# Refining a nanobody against a CoA-binding protein

A tyrosine projects from a helix of the CoA-binding protein of a Leptospiraceae bacterium, offering a binder its ring, hydroxyl and backbone. A nanobody directed at this site was edited step by step. All structures and binding effects described here were computed, not measured.

Target sequence: MENVVLEKLKKKDLKIFLIGATNDKTKYGNTIYRDLKSKNIEVYGINPKATTIENDKAYHTIHEPNVKPDILNFVVPPKIGIEIIRDAINSGFDNFWLQPGAESEEIISLLEANKKNYLAHSCVMVQTR

Starting nanobody: DVQLVESGGGLVQPGGSLRLSCAASGRSFEFDTMGWFRQAPGKEREFVVAIDYIDRTKDAVSLEGRFTISRDNAKNTVYLQINSLRPEDTAVYYCASVKAGERMYPTDPDDFDYWGQGTLVTVSS

Backbone model:
């Protein structure tokens, strides 16, 4: 049986919130954003300091896009990500993808304690090839 | 325990080529950034090239593309191909690694957590 979050990649109208999307080309959040867009995946860039990312509308919080995502993909340090994950759990989001470097024992324990689906140690750019 | 072991160094003629290996053990390094550094006698350790977990690479511009990194995750091994060798390439070459973070290419030695003992490359003058 495949991972529940990974199986979401098979959806026709897949929607991904990319937490940590950025215009900073030295960061994975930019590379992942551009890669997903090039694959025609509906990606929403979440960054508290950006109104646009790659000339697309960006969103300051996971609550600003007026759509329900299939996946929350995290590409931020765990200390930043855990606060957003707590908010997402309390708001009924269910599917969490932790890019390499975004995971921590604390985050995984939190997700497991709340019975959320998650994938760690995997890159969405690789899995969507 | 985590260990990085370089091999393949030796004496080479100017204009020649050499392939270095870095065997990693203790855990998978699949999601690490792997890098090569070098240190010539009396000089500070300098960045040569790095490869990230999606196989994108960055090299030091001053090395003019003569240094190519690759990785084989099945063997937990990273390679450095050195072409068009010059006497100034004489150095101890070090393999280094760091787990993925938010930036793609750390190039400062202080950003890397694990280091090999190094392998000497000598280019005759």
């Amino acid at each position: 049986m495949e991972n529940v979050v990974l199986e979401k990649l098979k959806k026709k109208d897949l929607k991904i919130f990319l937490i940590g999307a950025t215009n900073d080309k030295t960061k994975y959040g930019n590379t992942i954003y551009r890669d997903l867009k090039s694959k025609n995946i509906e990606v929403y860039g979440i960054n508290p300091k950006a109104t646009t990312i790659e000339n697309d509308k960006a969103y300051h919080t996971i609550h600003e896009p007026n759509v329900k995502p299939d996946i929350l993909n995290f590409v931020v340090p765990p200390k930043i990500g855990i606060e957003i994950i707590r908010d997402a759990i309390n708001s009924g989001f269910d599917n969490f993808w932790l890019q390499p470097g975004a995971e921590s024992e604390e985050i995984i324990s939190l997700l497991e304690a709340n019975k959320k689906n998650y994938l760690a140690h995997s890159c969405v750019m690789v899995q969507t090839r | 325990d985590v260990q990085l072991v370089e091999s393949g160094g030796g004496l080479v003629q100017p204009g020649g080529s050499l392939r270095l290996s870095c065997a990693a053990s203790g855990r998978s390094f699949e999601f690490d950034t792997m890098g090569w550094f070098r240190q010539a006698p009396g000089k500070e350790r300098e960045f040569v090239v790095a490869i990230d977990y999606i196989d994108r690479t960055k090299d030091a511009v001053s090395l003019e593309g003569r240094f190519t990194i690759s990785r084989d995750n099945a063997k937990n091994t990273v390679y450095l191909q050195i072409n068009s060798l010059r006497p100034e390439d004489t150095a101890v070459y070090y393999c280094a690694s760091v787990k993925a973070g938010e930036r793609m290419y750390p190039t400062d030695p202080d950003d890397f957590d694990y280091w090999g003992q190094g392998t000497l490359v000598t280019v005759s003058s």

Numbering runs sequentially along each chain, without an antibody scheme. Initially, binder D52 and Y53 met that tyrosine, target Y28, while the binder's CDR3 loop ran alongside target T26 and K27. All edits were made in the binder.

## Step 1: F31Y/D55G

In CDR1, F31 rested against target P100 and H121; D55 in CDR2 had no lasting contact. The pair amounted to a predicted downgrade to binding. Y31 kept both contacts, reached target S122 and hydrogen-bonded to the H121 backbone, so the contacts did not explain the loss.

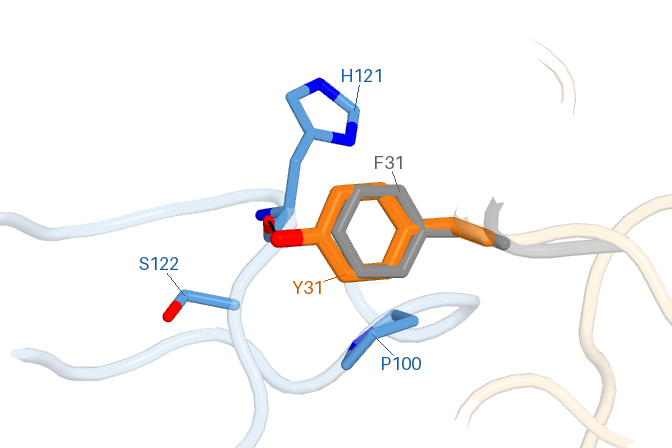
F31Y, with the old side chain gray, the new one orange and target P100, H121 and S122 blue. Each close-up shows one of several predicted models, with close polar atoms joined by dashes; some don't hold up in repeat predictions, and the text doesn't count them.

## Step 2: G101M/E102D

In CDR3, G101 grazed target Y28, while E102 touched target P77, formed a salt bridge with K27 and shared a backbone hydrogen bond with Y28. What these edits produced was weaker predicted binding. M101 gained nothing, and D102 kept the polar bonds but stopped nestling against K27, perhaps because aspartate is shorter.

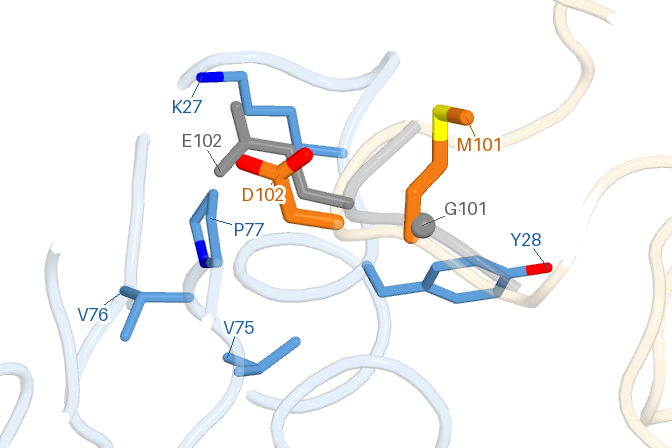
G101M/E102D beside target K27, Y28 and V75 to P77.

## Step 3: E102I/R103E

E102 was replaced again, along with R103, which formed a salt bridge with target D24, hydrogen-bonded to T26 and lay against the similarly charged K27. What the pair did, basically, was reduce modelled binding. I102 met target V75, V76 and P77, and E103 touched K27. The added hydrophobic contact may not have repaid the lost polar interactions.

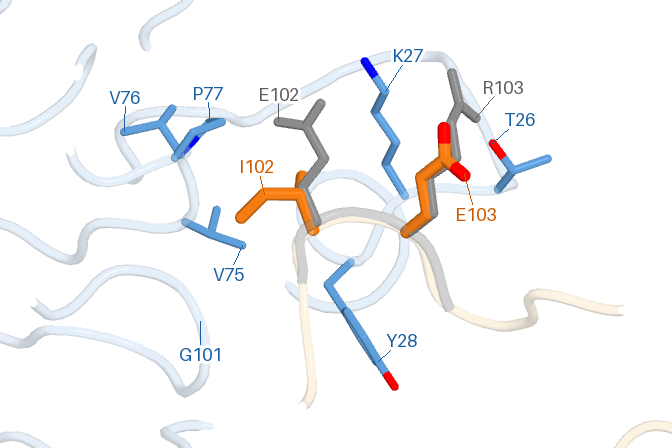
E102I/R103E with target T26 to Y28 and V75 to P77.

## Step 4: R103E/Y105F

The same charge reversal beside target D24 and K27 was paired with an edit at Y105, a CDR3 residue without steady target contact. Think of this as a predicted upgrade to binding; it became the best design so far. E103 only brushed target T26 to Y28, and binder E102 lost its salt bridge. Relieving repulsion with K27 may have helped, but the contribution of Y105F could not be separated.

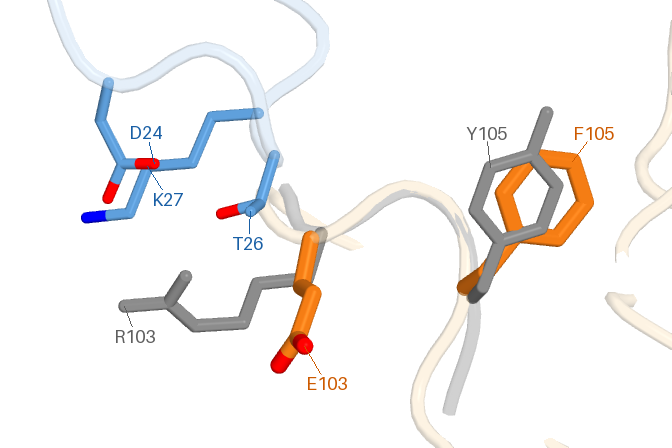
R103E/Y105F with target D24, T26 and K27.

## Step 5: E102G/M104S

E102 touched target P77, and M104 in CDR3 spread across target T26, K27, Y28 and T31. What the edits produced was far weaker computed binding. Both backbone hydrogen bonds survived, but G102 left P77, S104 leaned only on Y28, and binder D52 lost its hydrogen bond to Y28. Backbone pairing apparently needed support from side chains.

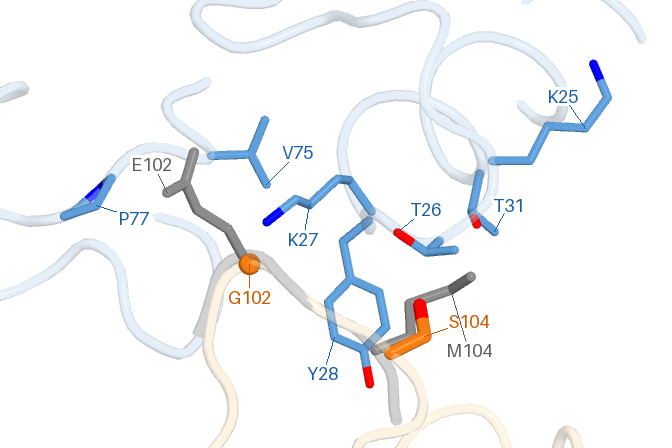
E102G/M104S among target K25 to Y28, T31 and P77.

## Step 6: Y53A/R56Y

In CDR2, Y53 spanned target Y28, P100 and C123, whereas R56 skimmed target T31. What this pair did was sharply reduce predicted binding. A53 hardly reached Y28, Y56 only grazed target M125 and R129, and binder F31 and M104 also lost contacts. Removing the ring probably left a gap in the interface.

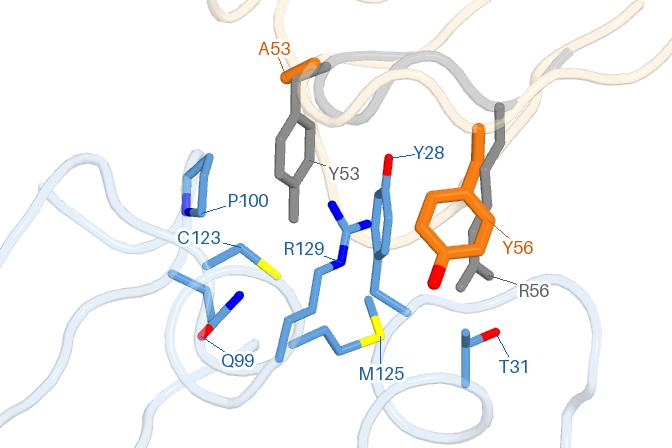
Y53A/R56Y with target Y28, P100, C123, M125 and R129.

## Step 7: Y53I/G101V

The same bridging ring was exchanged for isoleucine, and G101, lightly touching target Y28, for valine. Think of these edits as a modelled downgrade to binding. V101 found new contacts, including target V75 to P77. However, neither I53 nor binder A100 held target P100, and binder D52 lost its hydrogen bond. A branched side chain seemed a poor substitute for a flat ring.

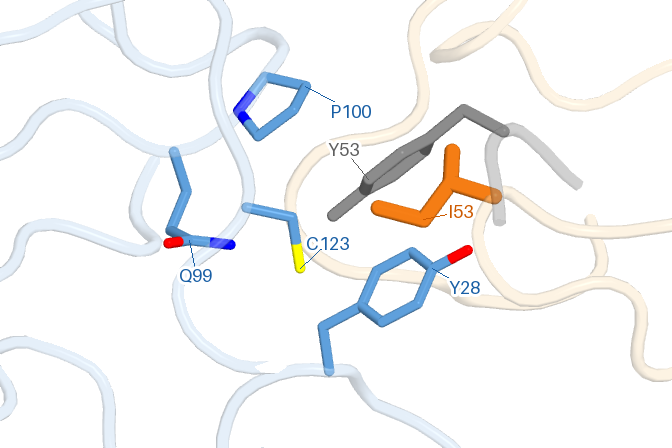
Y53I with target Y28, Q99, P100 and C123.

## Step 8: F31N/D52L

F31 covered target P100 and H121, and D52 in CDR2 hydrogen-bonded to target Y28. The edits produced much weaker predicted binding. N31 traded its packing against H121 for a bond to that residue's backbone, while L52 touched Y28 without bonding. Losing either the aromatic surface or the polar partner for Y28 could have been responsible.

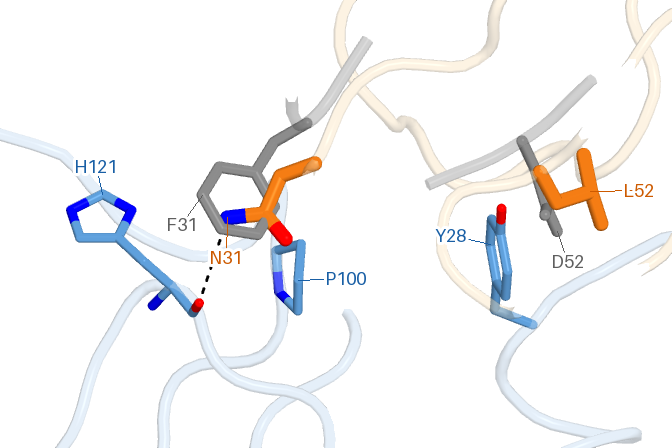
F31N/D52L with target Y28, P100 and H121.

## Step 9: Y53D/A100G

Both Y53 and the CDR3 residue A100 rested on target P100. What their replacement did was greatly reduce expected binding. The variant could not be placed reliably on the target, so its contacts were unknown. Plausibly, a charge suited this largely nonpolar patch badly, and glycine removed further packing.

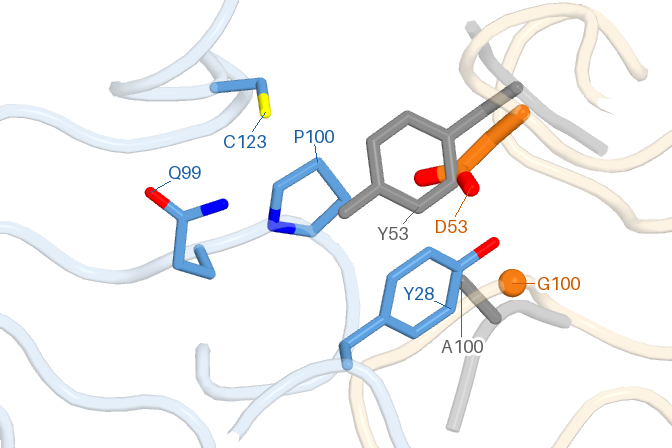
Y53D/A100G laid onto the earlier design's pose, with target Y28, Q99, P100 and C123.

## Step 10: G101Y/E102D

G101 lay at the edge of target Y28, and E102 against target P77. This pair counted as a large predicted downgrade to binding. Y101 made only glancing contact, while D102 left P77 and formed a salt bridge with target K27. As in step 2, added bulk at 101 with a shorter acid at 102 appeared to fit poorly.

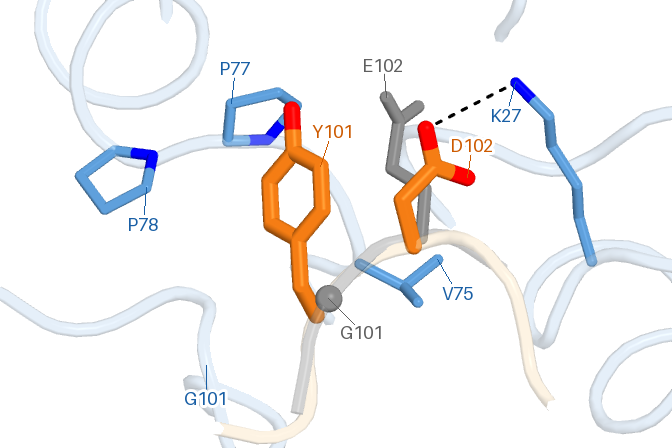
G101Y/E102D with target K27, V75, P77 and G101.

## Step 11: Y53N/E103R

Y53 linked target Y28, P100 and C123; E103, faintly touching target T26 to Y28, reverted to arginine. What this produced was far weaker modelled binding. R103 regained its bonds to target D24 and T26, along with its proximity to the positive K27. N53 reached only P100, again suggesting a cost for losing the ring.

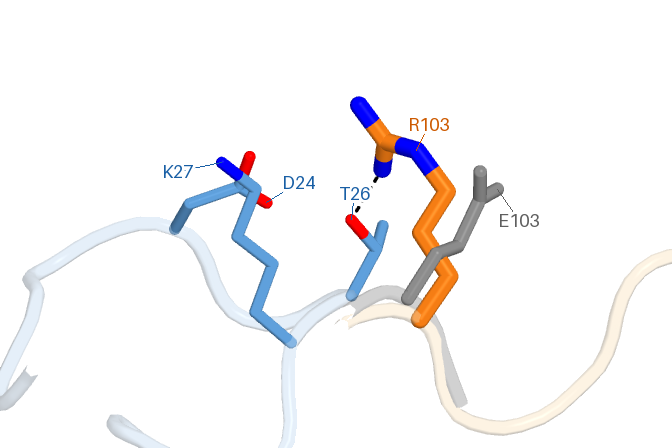
E103R with target D24, T26 and K27.

## Step 12: R56Q/P106L

R56 scarcely met target T31, and P106 in CDR3 had no persistent contact. What the edits did, basically, was boost predicted binding, and both were carried forward in the best design so far. Q56 brushed target Y28 and T31, L106 made no steady contact, and binder I54 now settled against Y28. A subtle loop adjustment was a possible cause, though neither edit was tested alone.

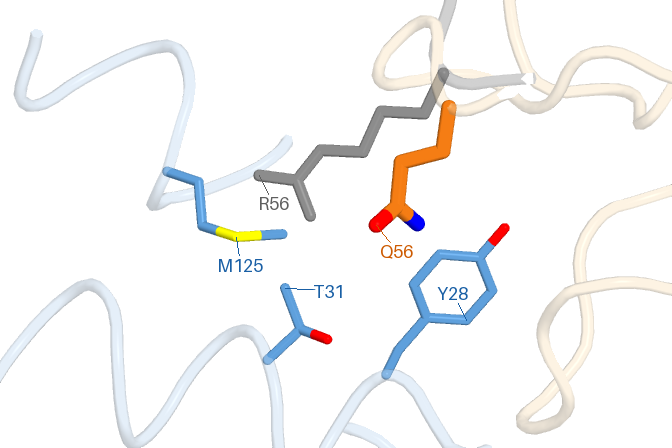
R56Q with target Y28, T31 and M125.

## Step 13: E102W/E103I

E102 touched target P77, while E103 now hydrogen-bonded to target T26 and lay against K27, close to the acidic D24. Think of this pair as a steep computed downgrade to binding. W102 added no contacts, and I103 kept K27 but lost the hydrogen bond. Hydrophobic side chains probably matched this charged target loop poorly.

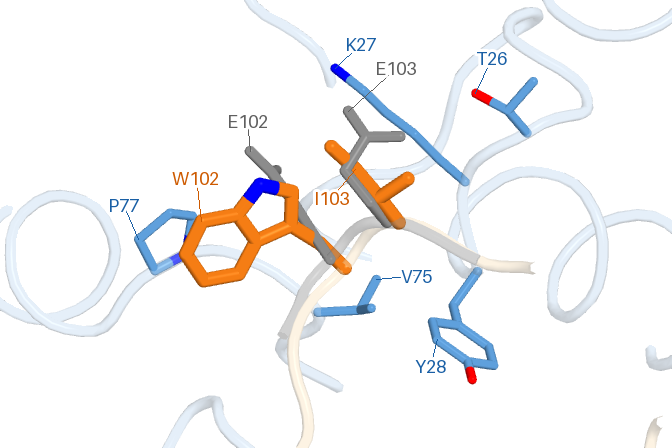
E102W/E103I with target T26 to Y28, V75 and P77.

## Step 14: A100K/E103Y

A100 sat against target P100, and E103 against target T26 and K27. What the edits produced was weaker expected binding. K100 lost P100 and Y103 lost the T26 hydrogen bond. These losses apparently outweighed new contacts made by binder K99 and E102.

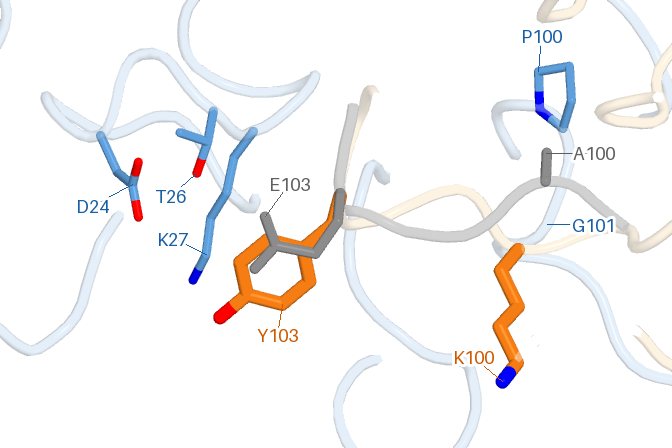
A100K/E103Y with target D24, T26, K27, P100 and G101.

## Step 15: F31Q/Y53W

Both original rings touched target P100, with F31 also meeting H121, and Y53 meeting Y28 and C123. What these edits did was reduce predicted binding severely. Q31 kept its neighbours and bonded to the H121 backbone, while W53 lost C123. Tryptophan may have been too bulky, or glutamine an inadequate replacement for a ring.

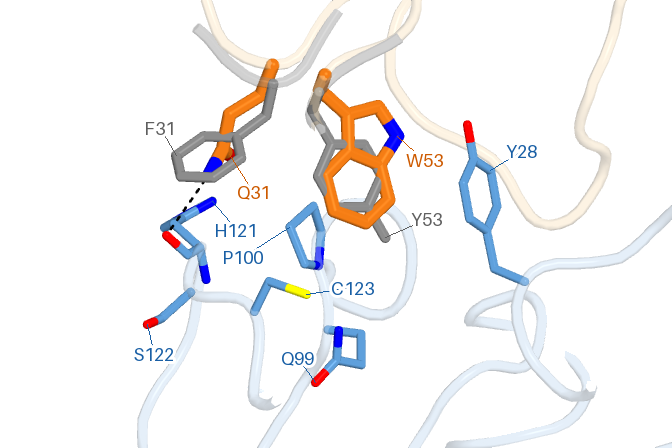
F31Q/Y53W with target Y28, P100, H121 and C123.

## Step 16: Y53F/M104S

Y53, between target Y28, P100 and C123, lost its hydroxyl, and M104, lying across target T26 to Y28 and T31, was shortened. The pair was a modelled downgrade to binding. F53 preserved the ring's contacts, whereas S104 gained a hydrogen bond to the T26 backbone but rested only on Y28. Losing methionine was therefore the likelier cause.

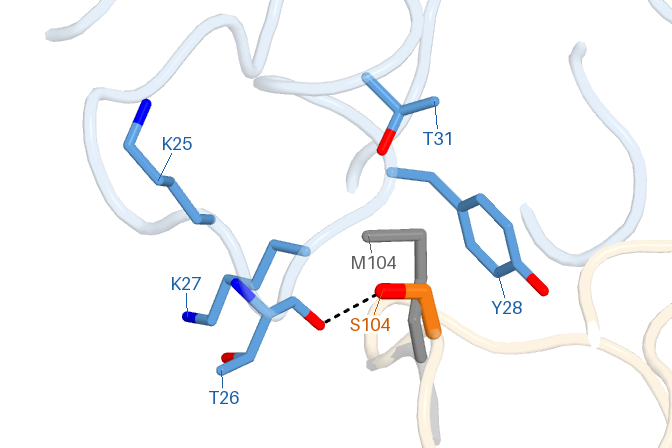
M104S with target K25 to Y28 and T31.

## What the target wants from a binder

The best design overall came from step 12 and carried R56Q/R103E/Y105F/P106L. It was predicted to bind far better than the starting nanobody, with a confidently modelled interface.

Final sequence: DVQLVESGGGLVQPGGSLRLSCAASGRSFEFDTMGWFRQAPGKEREFVVAIDYIDQTKDAVSLEGRFTISRDNAKNTVYLQINSLRPEDTAVYYCASVKAGEEMFLTDPDDFDYWGQGTLVTVSS

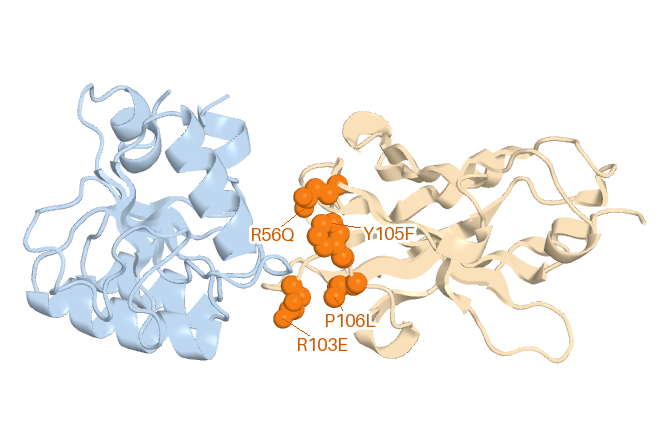
The final complex, with the target pale blue, the binder pale orange and the altered side chains as orange spheres.

The predictions favored a binder that surrounds target Y28 and covers P100. That meant a hydrogen-bonding aspartate at binder position 52, a tyrosine-sized ring at 53, isoleucine at 54, phenylalanine at 31 and a compact alanine at 100. In CDR3, they favored glycine at 101, glutamates at 102 and 103, and a long nonpolar methionine at 104, with 102 and 104 bonding to the target backbone.

Because edits came in pairs, these preferences remain inferences. The predictions argued against shrinking binder positions 53 or 104, putting amides at 31, enlarging 100 or 101, and making 102 or 103 hydrophobic. Extra hydrogen bonds or salt bridges did not ensure a predicted gain; the gains came from editing the rim of the interface while keeping its core residues.